A binder for this site on a DinB family protein from an unclassified Clostridium has to satisfy two kinds of chemistry at once. Tryptophans and prolines present greasy surfaces, while the loops around them carry acidic and basic side chains and exposed backbone, which need polar partners if they are buried.

The target sequence: MNDKSDLNLIQSIKSTLDFQFKICMQILEMHLDKLEDEEYLWKPTSKGLHIVNKNNKWSVDWPETEEYTIGPPNIAWITWHIRFWWSMVLNNSFGAGTLTREDVKGLGSSKDTIENIKYLSDKWIEKINSLSDDDLISSKLTKWPFEDRPFHELVAWLNLELMKNASEIGYCRFLYGVKDKINYI

The starting antibody Fv: VH: QVQLQESGPGLVKPSETLSLTCTVSGGSISSSRYAWGWIRQPPGKGLEWIGSILVGISTSYNPSLKSRVTISVDTSKNQFSLKMNSMTAADTAVYYCARSLRVSLQGFGDINRIVWAYWGQGTLVTVSS VL: QSALTQPPSVSGAPGQRVAISCTGSSAIIGRDNSVHWYQQLPRTAPKLLIYGNSKRHSGVPDRFSGSQSGTSASLVITGLQPEDEADYFCQSYDRIRRGRVFGTGTKVTVL

This is the structural model for those sequences.
């Protein structure tokens, strides 16, 4: 049995991660505000990571390794990426663990993407709030993409991933706002 | 260019522990963008992945070997090491250390799809009484 | 028994085309897995040739190419040269066994 000071530290970690998540979600929601399909699908350059329509299905680009010559992602891809790692962690840590990257479908609509992000974030916080202290400090729930780390470190990683992707969306929206000027020089 | 060199005993008695070290030059082992691995090859046979480490992030082991393998890092010496307990004649092999291509750490890459781009020369370890 | 199967050997005359297959289950080759290829000359360490199904590593001649379809991958050598005589291994990740797996290996003989 943990002493009272250890229990207080574990609860402080959980509270800090919850605060971090909420701030990240506020920033993400700010950058998704009034996002229309034209901007959502806009390609900053012709070469990059995109979601494209093939035969009425939205296929998602995937890099095999990370090279800067891949080019920048568009907002549609970045939002798919948020949906991807939430879906993968939820399925691997709390589900059957059989979900693949291709099972997380690209969405051609900003509205549908925003709705799915709200659904996934709600499921995520619901699962986090249901965890015991032992669930958080042990590695038994840490299954993807890491191994052998305490689960609270995977939760911290997801908050960092969320903030990274939210910032990328914001940057793309700033570029879109001046897109008619990007091609000078 | 990154270079890797294995060192350690060439002969190990049955039931004893193998300890091998890989010394890295031309690059830093503490970089979080590369995986560092151990692969072995029994004489005249195929390649078997033993395990790998992404320093500061995760360690992965071949499930068939996991109970007796430990990979560790000494960043001050720019080295990583393999310990393998309970050696048997079936463990006789050339042991290679390797570094991956740059890996994706950002959650859109599968860390477990590591590709070995740079290899040491290999060291033969014979398990014999 | 390896989860990635290659033919034990293939041969060709100089200048000819040879192909090496690598087959496995959908858990190893398919939807979200990539296949990588290594060349091993006699008594040397393996050398990376192809990664991500089809991308050539730096310094690899363009006569080496890779592809993947369904649960099978292929390494093709065109314009076969005497120095291409080596063992060739494919590699992927096995989602069921949760490990990196090399193929059974193929010896290429130049006639």
């Amino acid at each position: 049995m943990n002493d009272k000071s250890d229990l207080n530290l574990i609860q402080s970690i959980k509270s800090t991660l919850d605060f971090q998540f909420k701030i990240c979600m506020q920033i993400l929601e700010m950058h998704l505000d009034k996002l229309e399909d034209e901007e959502y699908l806009w390609k900053p350059t012709s070469k990059g990571l995109h979601i494209v329509n093939k035969n009425n299905k939205w296929s998602v680009d995937w890099p095999e390794t990370e090279e800067y010559t891949i080019g920048p992602p568009n907002i549609a891809w970045i939002t798919w990426h948020i949906r991807f790692w939430w879906s993968m962690v939820l399925n691997n840590s709390f589900g059957a663990g059989t979900l693949t990257r291709e099972d997380v479908k690209g969405l051609g609509s900003s509205k549908d993407t925003i709705e799915n992000i709200k659904y996934l974030s709600d499921k995520w916080i619901e699962k986090i709030n249901s965890l015991s202290d032992d669930d958080l400090i042990s590695s038994k729930l840490t299954k993807w993409p890491f191994e052998d780390r305490p689960f609270h470190e995977l939760v911290a990683w997801l908050n960092l991933e969320l903030m990274k992707n939210a910032s990328e969306i914001g940057y793309c929206r700033f570029l879109y706002g001046v897109k008619d000027k990007i091609n000078y020089i | 260019q990154v270079q890797l060199q294995e060192s350690g005993p060439g002969l190990v008695k049955p039931s004893e522990t193998l300890s091998l070290t890989c010394t890295v030059s031309g690059g830093s082992i503490s970089s979080s963008r590369y995986a560092w691995g151990w692969i072995r090859q029994p004489p005249g046979k195929g390649l078997e992945w033993i395990g790998s480490i992404l320093v500061g992030i995760s360690t992965s082991y071949n499930p068939s070997l996991k109970s007796r393998v430990t990979i560790s890092v000494d960043t001050s010496k720019n080295q990583f090491s393999l310990k393998m307990n309970s050696m048997t004649a079936a463990d006789t092999a050339v042991y290679y250390c390797a570094r991956s291509l740059r890996v994706s750490l950002q959650g859109f890459g599968d860390i477990n799809r590591i590709v070995w781009a740079y290899w040491g020369q290999g060291t033969l370890v014979t398990v014999s009484s | 028994q390896s989860a990635l199967t290659q033919p034990p050997s293939v041969s060709g005359a100089p200048g000819q085309r040879v192909a090496i297959s690598c087959t496995g289950s959908s858990a190893i080759i398919g939807r979200d897995n990539s296949v990588h290829w290594y060349q091993q000359l006699p008594r040397t360490a393996p050398k990376l040739l192809i990664y991500g199904n089809s991308k050539r590593h730096s310094g690899v001649p363009d006569r080496f190419s890779g592809s993947q379809s369904g649960t099978s991958a292929s390494l093709v050598i065109t314009g076969l040269q005497p120095e291409d005589e080596a063992d060739y291994f494919c590699q992927s990740y096995d989602r069921i066994r949760r490990g990196r797996v090399f193929g059974t290996g193929t010896k290429v003989t130049v006639l």

All structures and outcomes here were computed, and none was measured. Numbering runs sequentially along each chain. Antibody residues are labelled VH or VL, and unlabelled residues belong to the target.

## Trial 1: VH G107W

VH Gly107, in CDR-H3, only grazed Trp85. With tryptophan there, the design outperformed the starting antibody in silico, and the mutation was kept.

The indole packed against Leu49, Pro63 and Trp77, and the residue hydrogen-bonded to the backbone of Thr65. It probably covered a hydrophobic patch that glycine, lacking a side chain, had left empty.

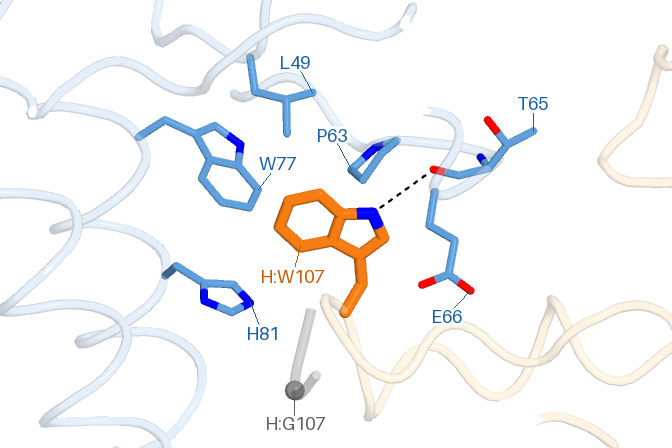
VH G107W near Leu49, Pro63, Thr65 and Trp77, with the old binder laid onto the new pose, the old residue gray, the new one orange and the target's residues blue. Only one of the repeated predictions is pictured each time, with dashes for its possible hydrogen bonds; only those that persist from model to model count as bonds in the text.

## Trial 2: VH Y61R, VH N112R, VL S34N

VH Tyr61 in CDR-H2 brushed Asp148, while VH Asn112 in CDR-H3 and VL Ser34 in CDR-L1 had no stable contacts. The triple mutant outperformed the best design so far in silico, so all three mutations were carried forward.

VH Arg112 packed on Trp144, whereas VH Arg61 only skimmed Glu147 and Asp148, and VL Asn34 stayed clear of the target. Arginine's flat, charged end suits an aromatic ring, but this trial alone could not assign credit.

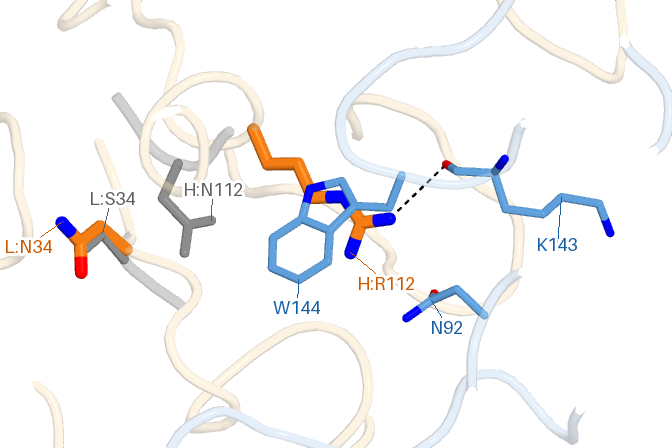
VH N112R and VL S34N with Asn92, Lys143 and Trp144, the old binder laid onto the new pose.

## Trial 3: VH R112N

This mutation returned VH Arg112, which rested on Trp144, to asparagine. In silico, the revertant underperformed and was dropped.

The Trp144 contact vanished, as did the packing of VH Ile57 and VH Phe108 on Phe146. Because only one residue changed, the result supported a real contribution from the arginine in the model, plausibly through its longer reach.

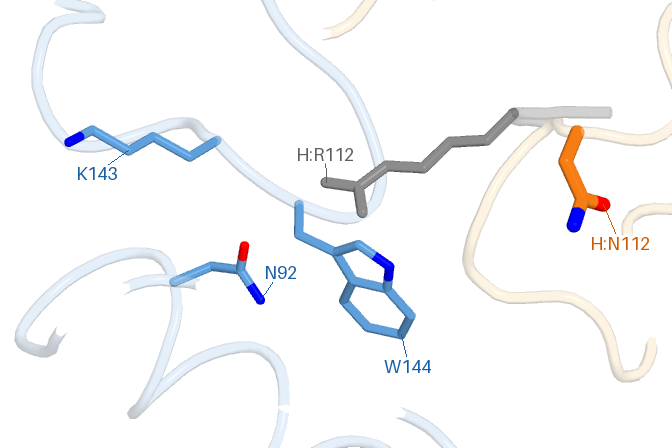
VH R112N beside Asn92, Lys143 and Trp144.

## Trial 4: VH S104A, VL D32V, VL Y93L

All three original residues made hydrogen bonds: VH Ser104 to Glu66, VL Asp32 to the backbone of Arg101, and VL Tyr93 to Glu147. Their replacement underperformed the best design so far by a wide margin in silico.

VH Ala104 still packed on Glu66, VL Val32 shifted to Thr100, and VL Leu93 lost touch. Hydrocarbon side chains cannot hydrogen-bond, which likely explains the decline, although the individual costs were not separated.

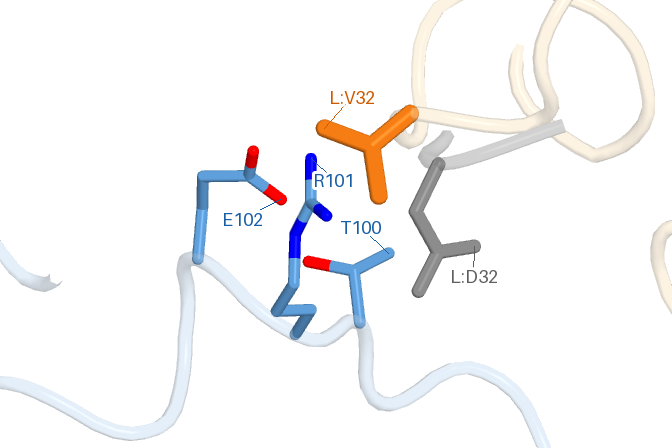
VL D32V near Thr100, Arg101 and Glu102.

## Trial 5: VH W107V, VH F108W, VH R112W

VH Trp107 lay against Leu49, Pro63 and Trp77, VH Phe108 against Trp85, Pro145, Phe146 and Trp157, and VH Arg112 against Trp144. The reshuffled loop underperformed in silico.

VH Val107 kept Pro63 and Trp77 but missed Leu49. VH Trp108 merely grazed Trp85, and VH Trp112 found no lasting partner. Fit apparently mattered more than hydrophobic bulk.

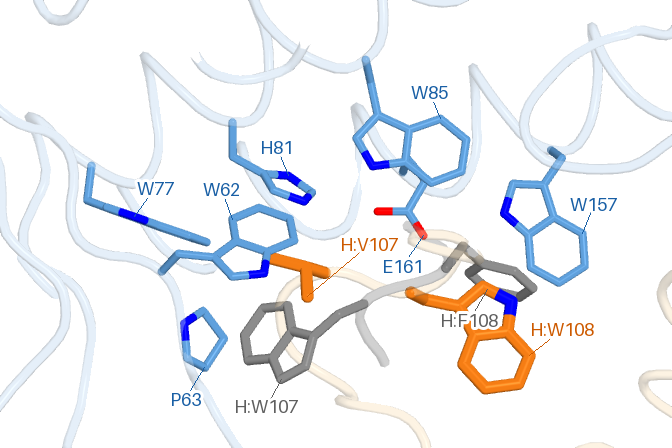
VH W107V and VH F108W among Trp62, Pro63, Trp77, Trp85 and Trp157.

## Trial 6: VH G56Q

VH Gly56, in CDR-H2, used its backbone to hydrogen-bond to Arg149. Glutamine performed about the same in silico and was not adopted.

The bond survived, as a backbone interaction often can when the side chain changes.

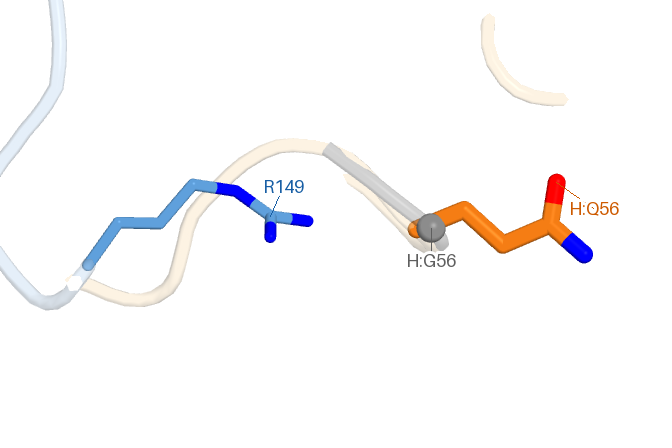
VH G56Q next to Arg149.

## Trial 7: VH I57V, VH R113N, VL R95F

VH Ile57 packed on Phe146 and bonded through its backbone to Arg149. VH Arg113 brushed Trp62, and VL Arg95 skimmed the stretch from Gly97 to Thr100. The result was a draw in silico, leaving the best design so far unchanged.

VH Val57 preserved both interactions, VH Asn113 made no steady contact, and VL Phe95 just reached Gly97. A conservative swap and two changes at marginal contacts presumably disturbed little.

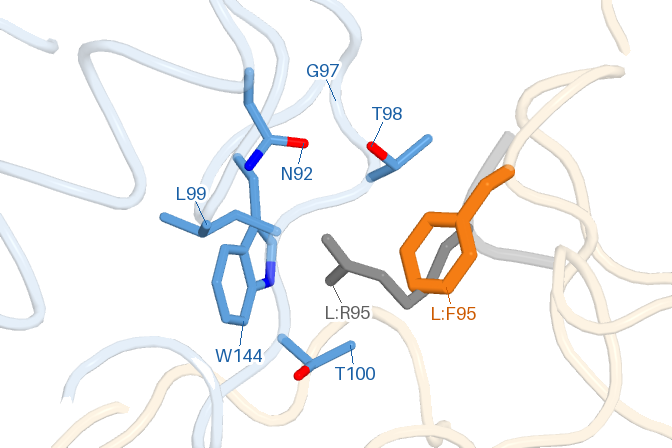
VL R95F alongside the target's Gly97, Thr98, Leu99 and Thr100.

## Trial 8: VL D32Y, VL Y93N, VL R98E

VL Asp32 engaged Arg101, and VL Tyr93 hydrogen-bonded to Glu147. VL Arg98, in CDR-L3, packed on Lys143 despite their like charges. This combination underperformed badly in silico.

VL Tyr32 packed on Trp62, Arg101 and Glu102 and bonded to Arg101 through its backbone. However, VL Asn93 lost Glu147, and VL Glu98 hardly reached Lys143. As in trial 4, removing both VL Asp32 and VL Tyr93 accompanied a large decline, so either or both may have mattered.

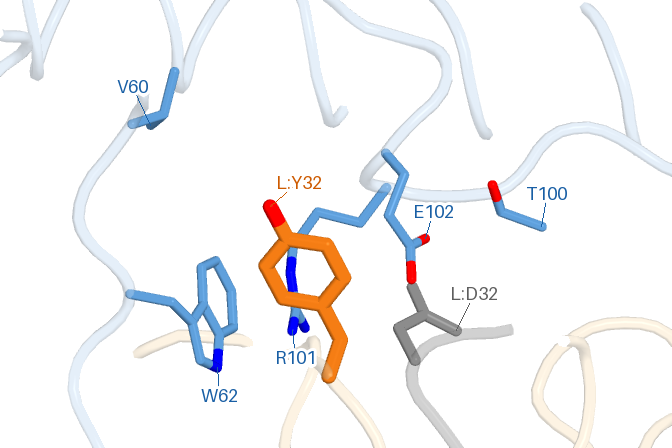
VL D32Y with Trp62, Arg101 and Glu102.

## Trial 9: VH L105P, VH R112E, VL R98H

The backbone of VH Leu105 hydrogen-bonded to Glu66, while VH Arg112 and VL Arg98 leaned on Trp144 and Lys143, respectively. In silico, the variant underperformed the best design so far.

VH Pro105 lost the bond, consistent with proline having no backbone NH. VH Glu112 only brushed Trp144, and VL His98 drifted to faint contacts with Asn92 and Gly97. Any of these losses could have contributed.

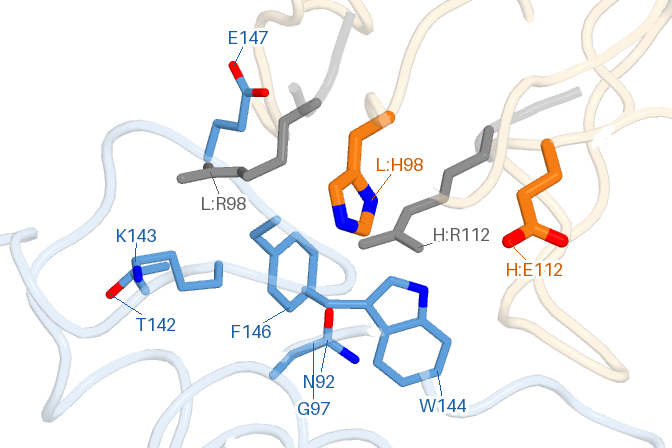
VL R98H and VH R112E around Asn92, Gly97, Lys143 and Trp144.

## Trial 10: VH G56A, VH L105N, VH F108Y

VH Gly56 and VH Leu105 made backbone bonds to Arg149 and Glu66, and VH Phe108 sat in its largely aromatic pocket. Changing them gave a design that underperformed in silico.

Both backbone bonds persisted, but VH Tyr108 made only glancing contact with His81, Phe84, Trp85 and Trp144. That made it the likeliest culprit, though it was not tested alone. Like tryptophan earlier, it may have been too large for the space phenylalanine filled.

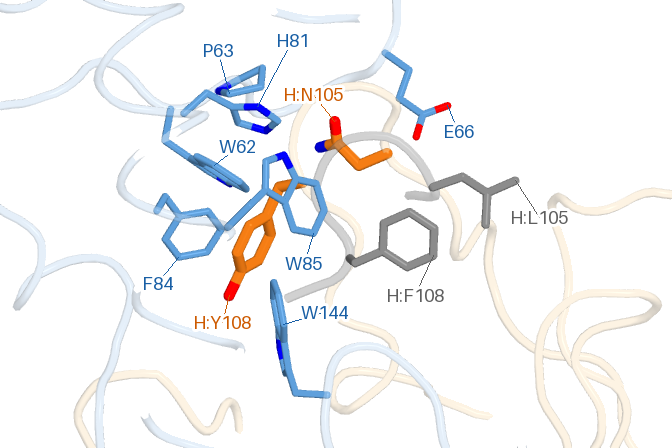
VH F108Y and VH L105N with Glu66, His81, Phe84, Trp85 and Trp144, the old binder laid onto the new pose.

## Trial 11: VH D110E

VH Asp110, in CDR-H3, hydrogen-bonded to Trp62. Glutamate, with the same charge and an extra methylene, underperformed it in silico.

The bond disappeared, leaving only slight contact with Trp62 and Phe84. The longer side chain probably put its carboxylate in the wrong place.

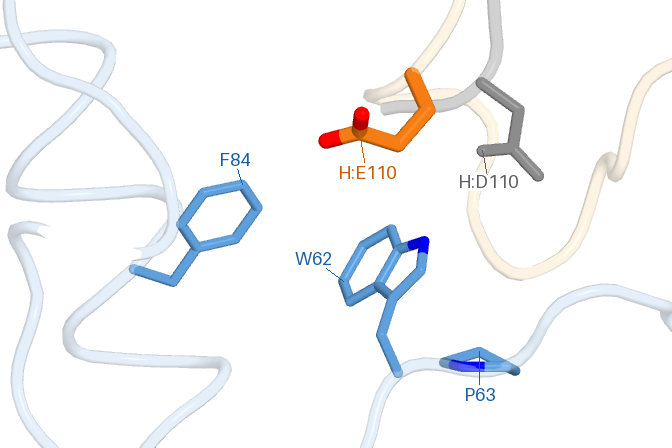
VH D110E near Trp62, Pro63 and Phe84.

## Trial 12: VL R98A

Here VL Arg98, packed against the similarly charged Lys143, was trimmed to alanine. The mutant underperformed in silico.

VL Ala98 had no stable contact, and VH Phe108 slipped from Phe146 and Trp157 toward Trp62. The arginine's packing seemed to outweigh any repulsion, which also fitted the poorer contacts of glutamate and histidine there.

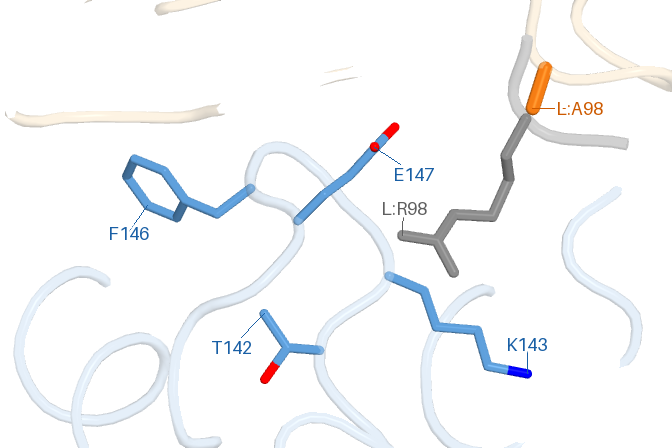
VL R98A beside Lys143, Phe146 and Glu147.

## Trial 13: VH D110N

VH Asp110, the hydrogen-bonding partner of Trp62, became asparagine, which is similar in size but neutral. This design far outperformed the best design so far in silico and replaced it.

VH Asn110 kept the bond, packed on Trp62 and added a hydrogen bond to the backbone of Pro63. An amide can donate to a backbone carbonyl, which neither aspartate's nor glutamate's carboxylate can do, and it is easier to bury. Both properties may have helped. Elsewhere, VL Asp32 gained a salt bridge to Arg101, while VL Lys55 lost one to Glu64.

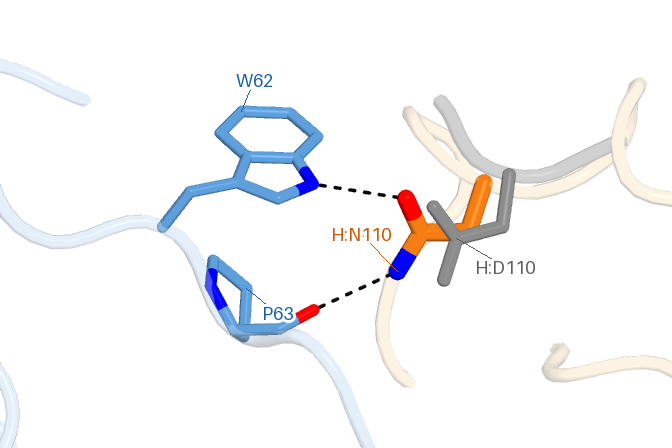
VH D110N with Trp62 and Pro63.

## Trial 14: VH S104Y, VH R112Y, VL D32L

VH Ser104 now only brushed Glu66, VH Arg112 packed on Trp144, and VL Asp32 paired with Arg101 while lying close to the like-charged Glu102. The variant underperformed heavily in silico and was discarded.

VH Tyr104 packed along Glu64 to Glu66, and VH Tyr112 kept Trp144. Each also bonded to the target's backbone. But VL Leu32 traded the salt bridge for packing on Thr98 to Thr100, and VH Asn110 lost its hold on Trp62 and Pro63. The added packing apparently could not repay those polar losses.

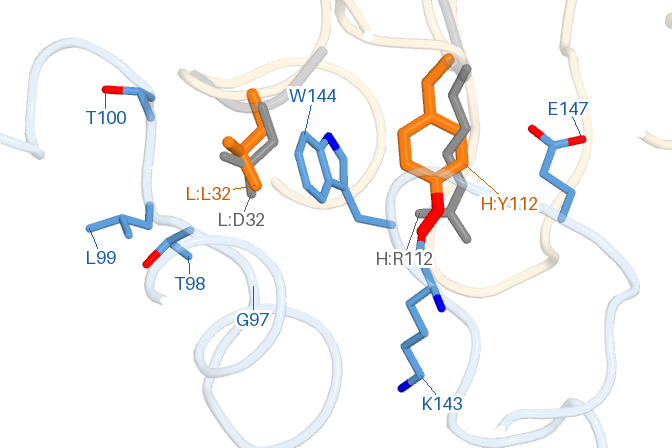
VL D32L and VH R112Y with Thr98, Leu99, Thr100, Lys143 and Trp144, the old binder laid onto the new pose.

## What the predictions favor

The best design overall came from trial 13. It carried VH Y61R, VH G107W, VH D110N, VH N112R and VL S34N, and it far outperformed the starting antibody in silico, with a confidently predicted interface.

The final sequence: VH: QVQLQESGPGLVKPSETLSLTCTVSGGSISSSRYAWGWIRQPPGKGLEWIGSILVGISTSRNPSLKSRVTISVDTSKNQFSLKMNSMTAADTAVYYCARSLRVSLQWFGNIRRIVWAYWGQGTLVTVSS VL: QSALTQPPSVSGAPGQRVAISCTGSSAIIGRDNNVHWYQQLPRTAPKLLIYGNSKRHSGVPDRFSGSQSGTSASLVITGLQPEDEADYFCQSYDRIRRGRVFGTGTKVTVL

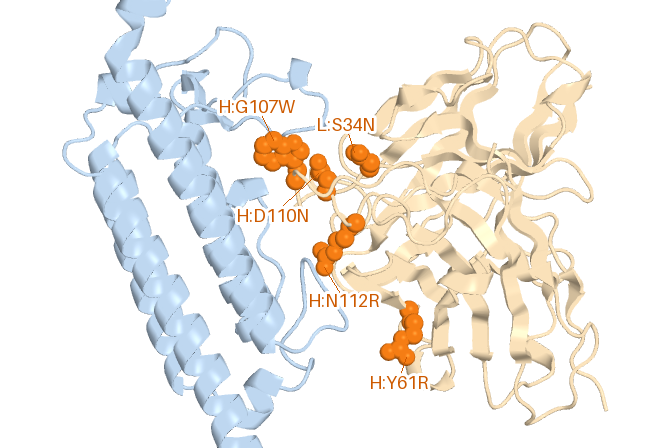
The final complex, with the target pale blue, the binder pale orange and the side chains that differ from the start as orange spheres.

The predictions favor a closely fitted CDR-H3. That means tryptophan at VH 107 over Leu49, Pro63 and Trp77, phenylalanine at VH 108 among Trp85, Pro145, Phe146 and Trp157, a short neutral amide at VH 110 for Trp62 and Pro63, and arginine at VH 112 against Trp144. Around this core, they favor the long arginine at VL 98 beside Lys143 and, on evidence from combined mutations only, aspartate at VL 32 facing Arg101 and tyrosine at VL 93. CDR-H2 reached Arg149 through its backbone and tolerated some side-chain variation.

The predictions argue against an acid at VH 110, a larger ring at VH 108, shortening the arginines at VH 112 and VL 98, and trading polar partners at the rim for hydrophobic bulk.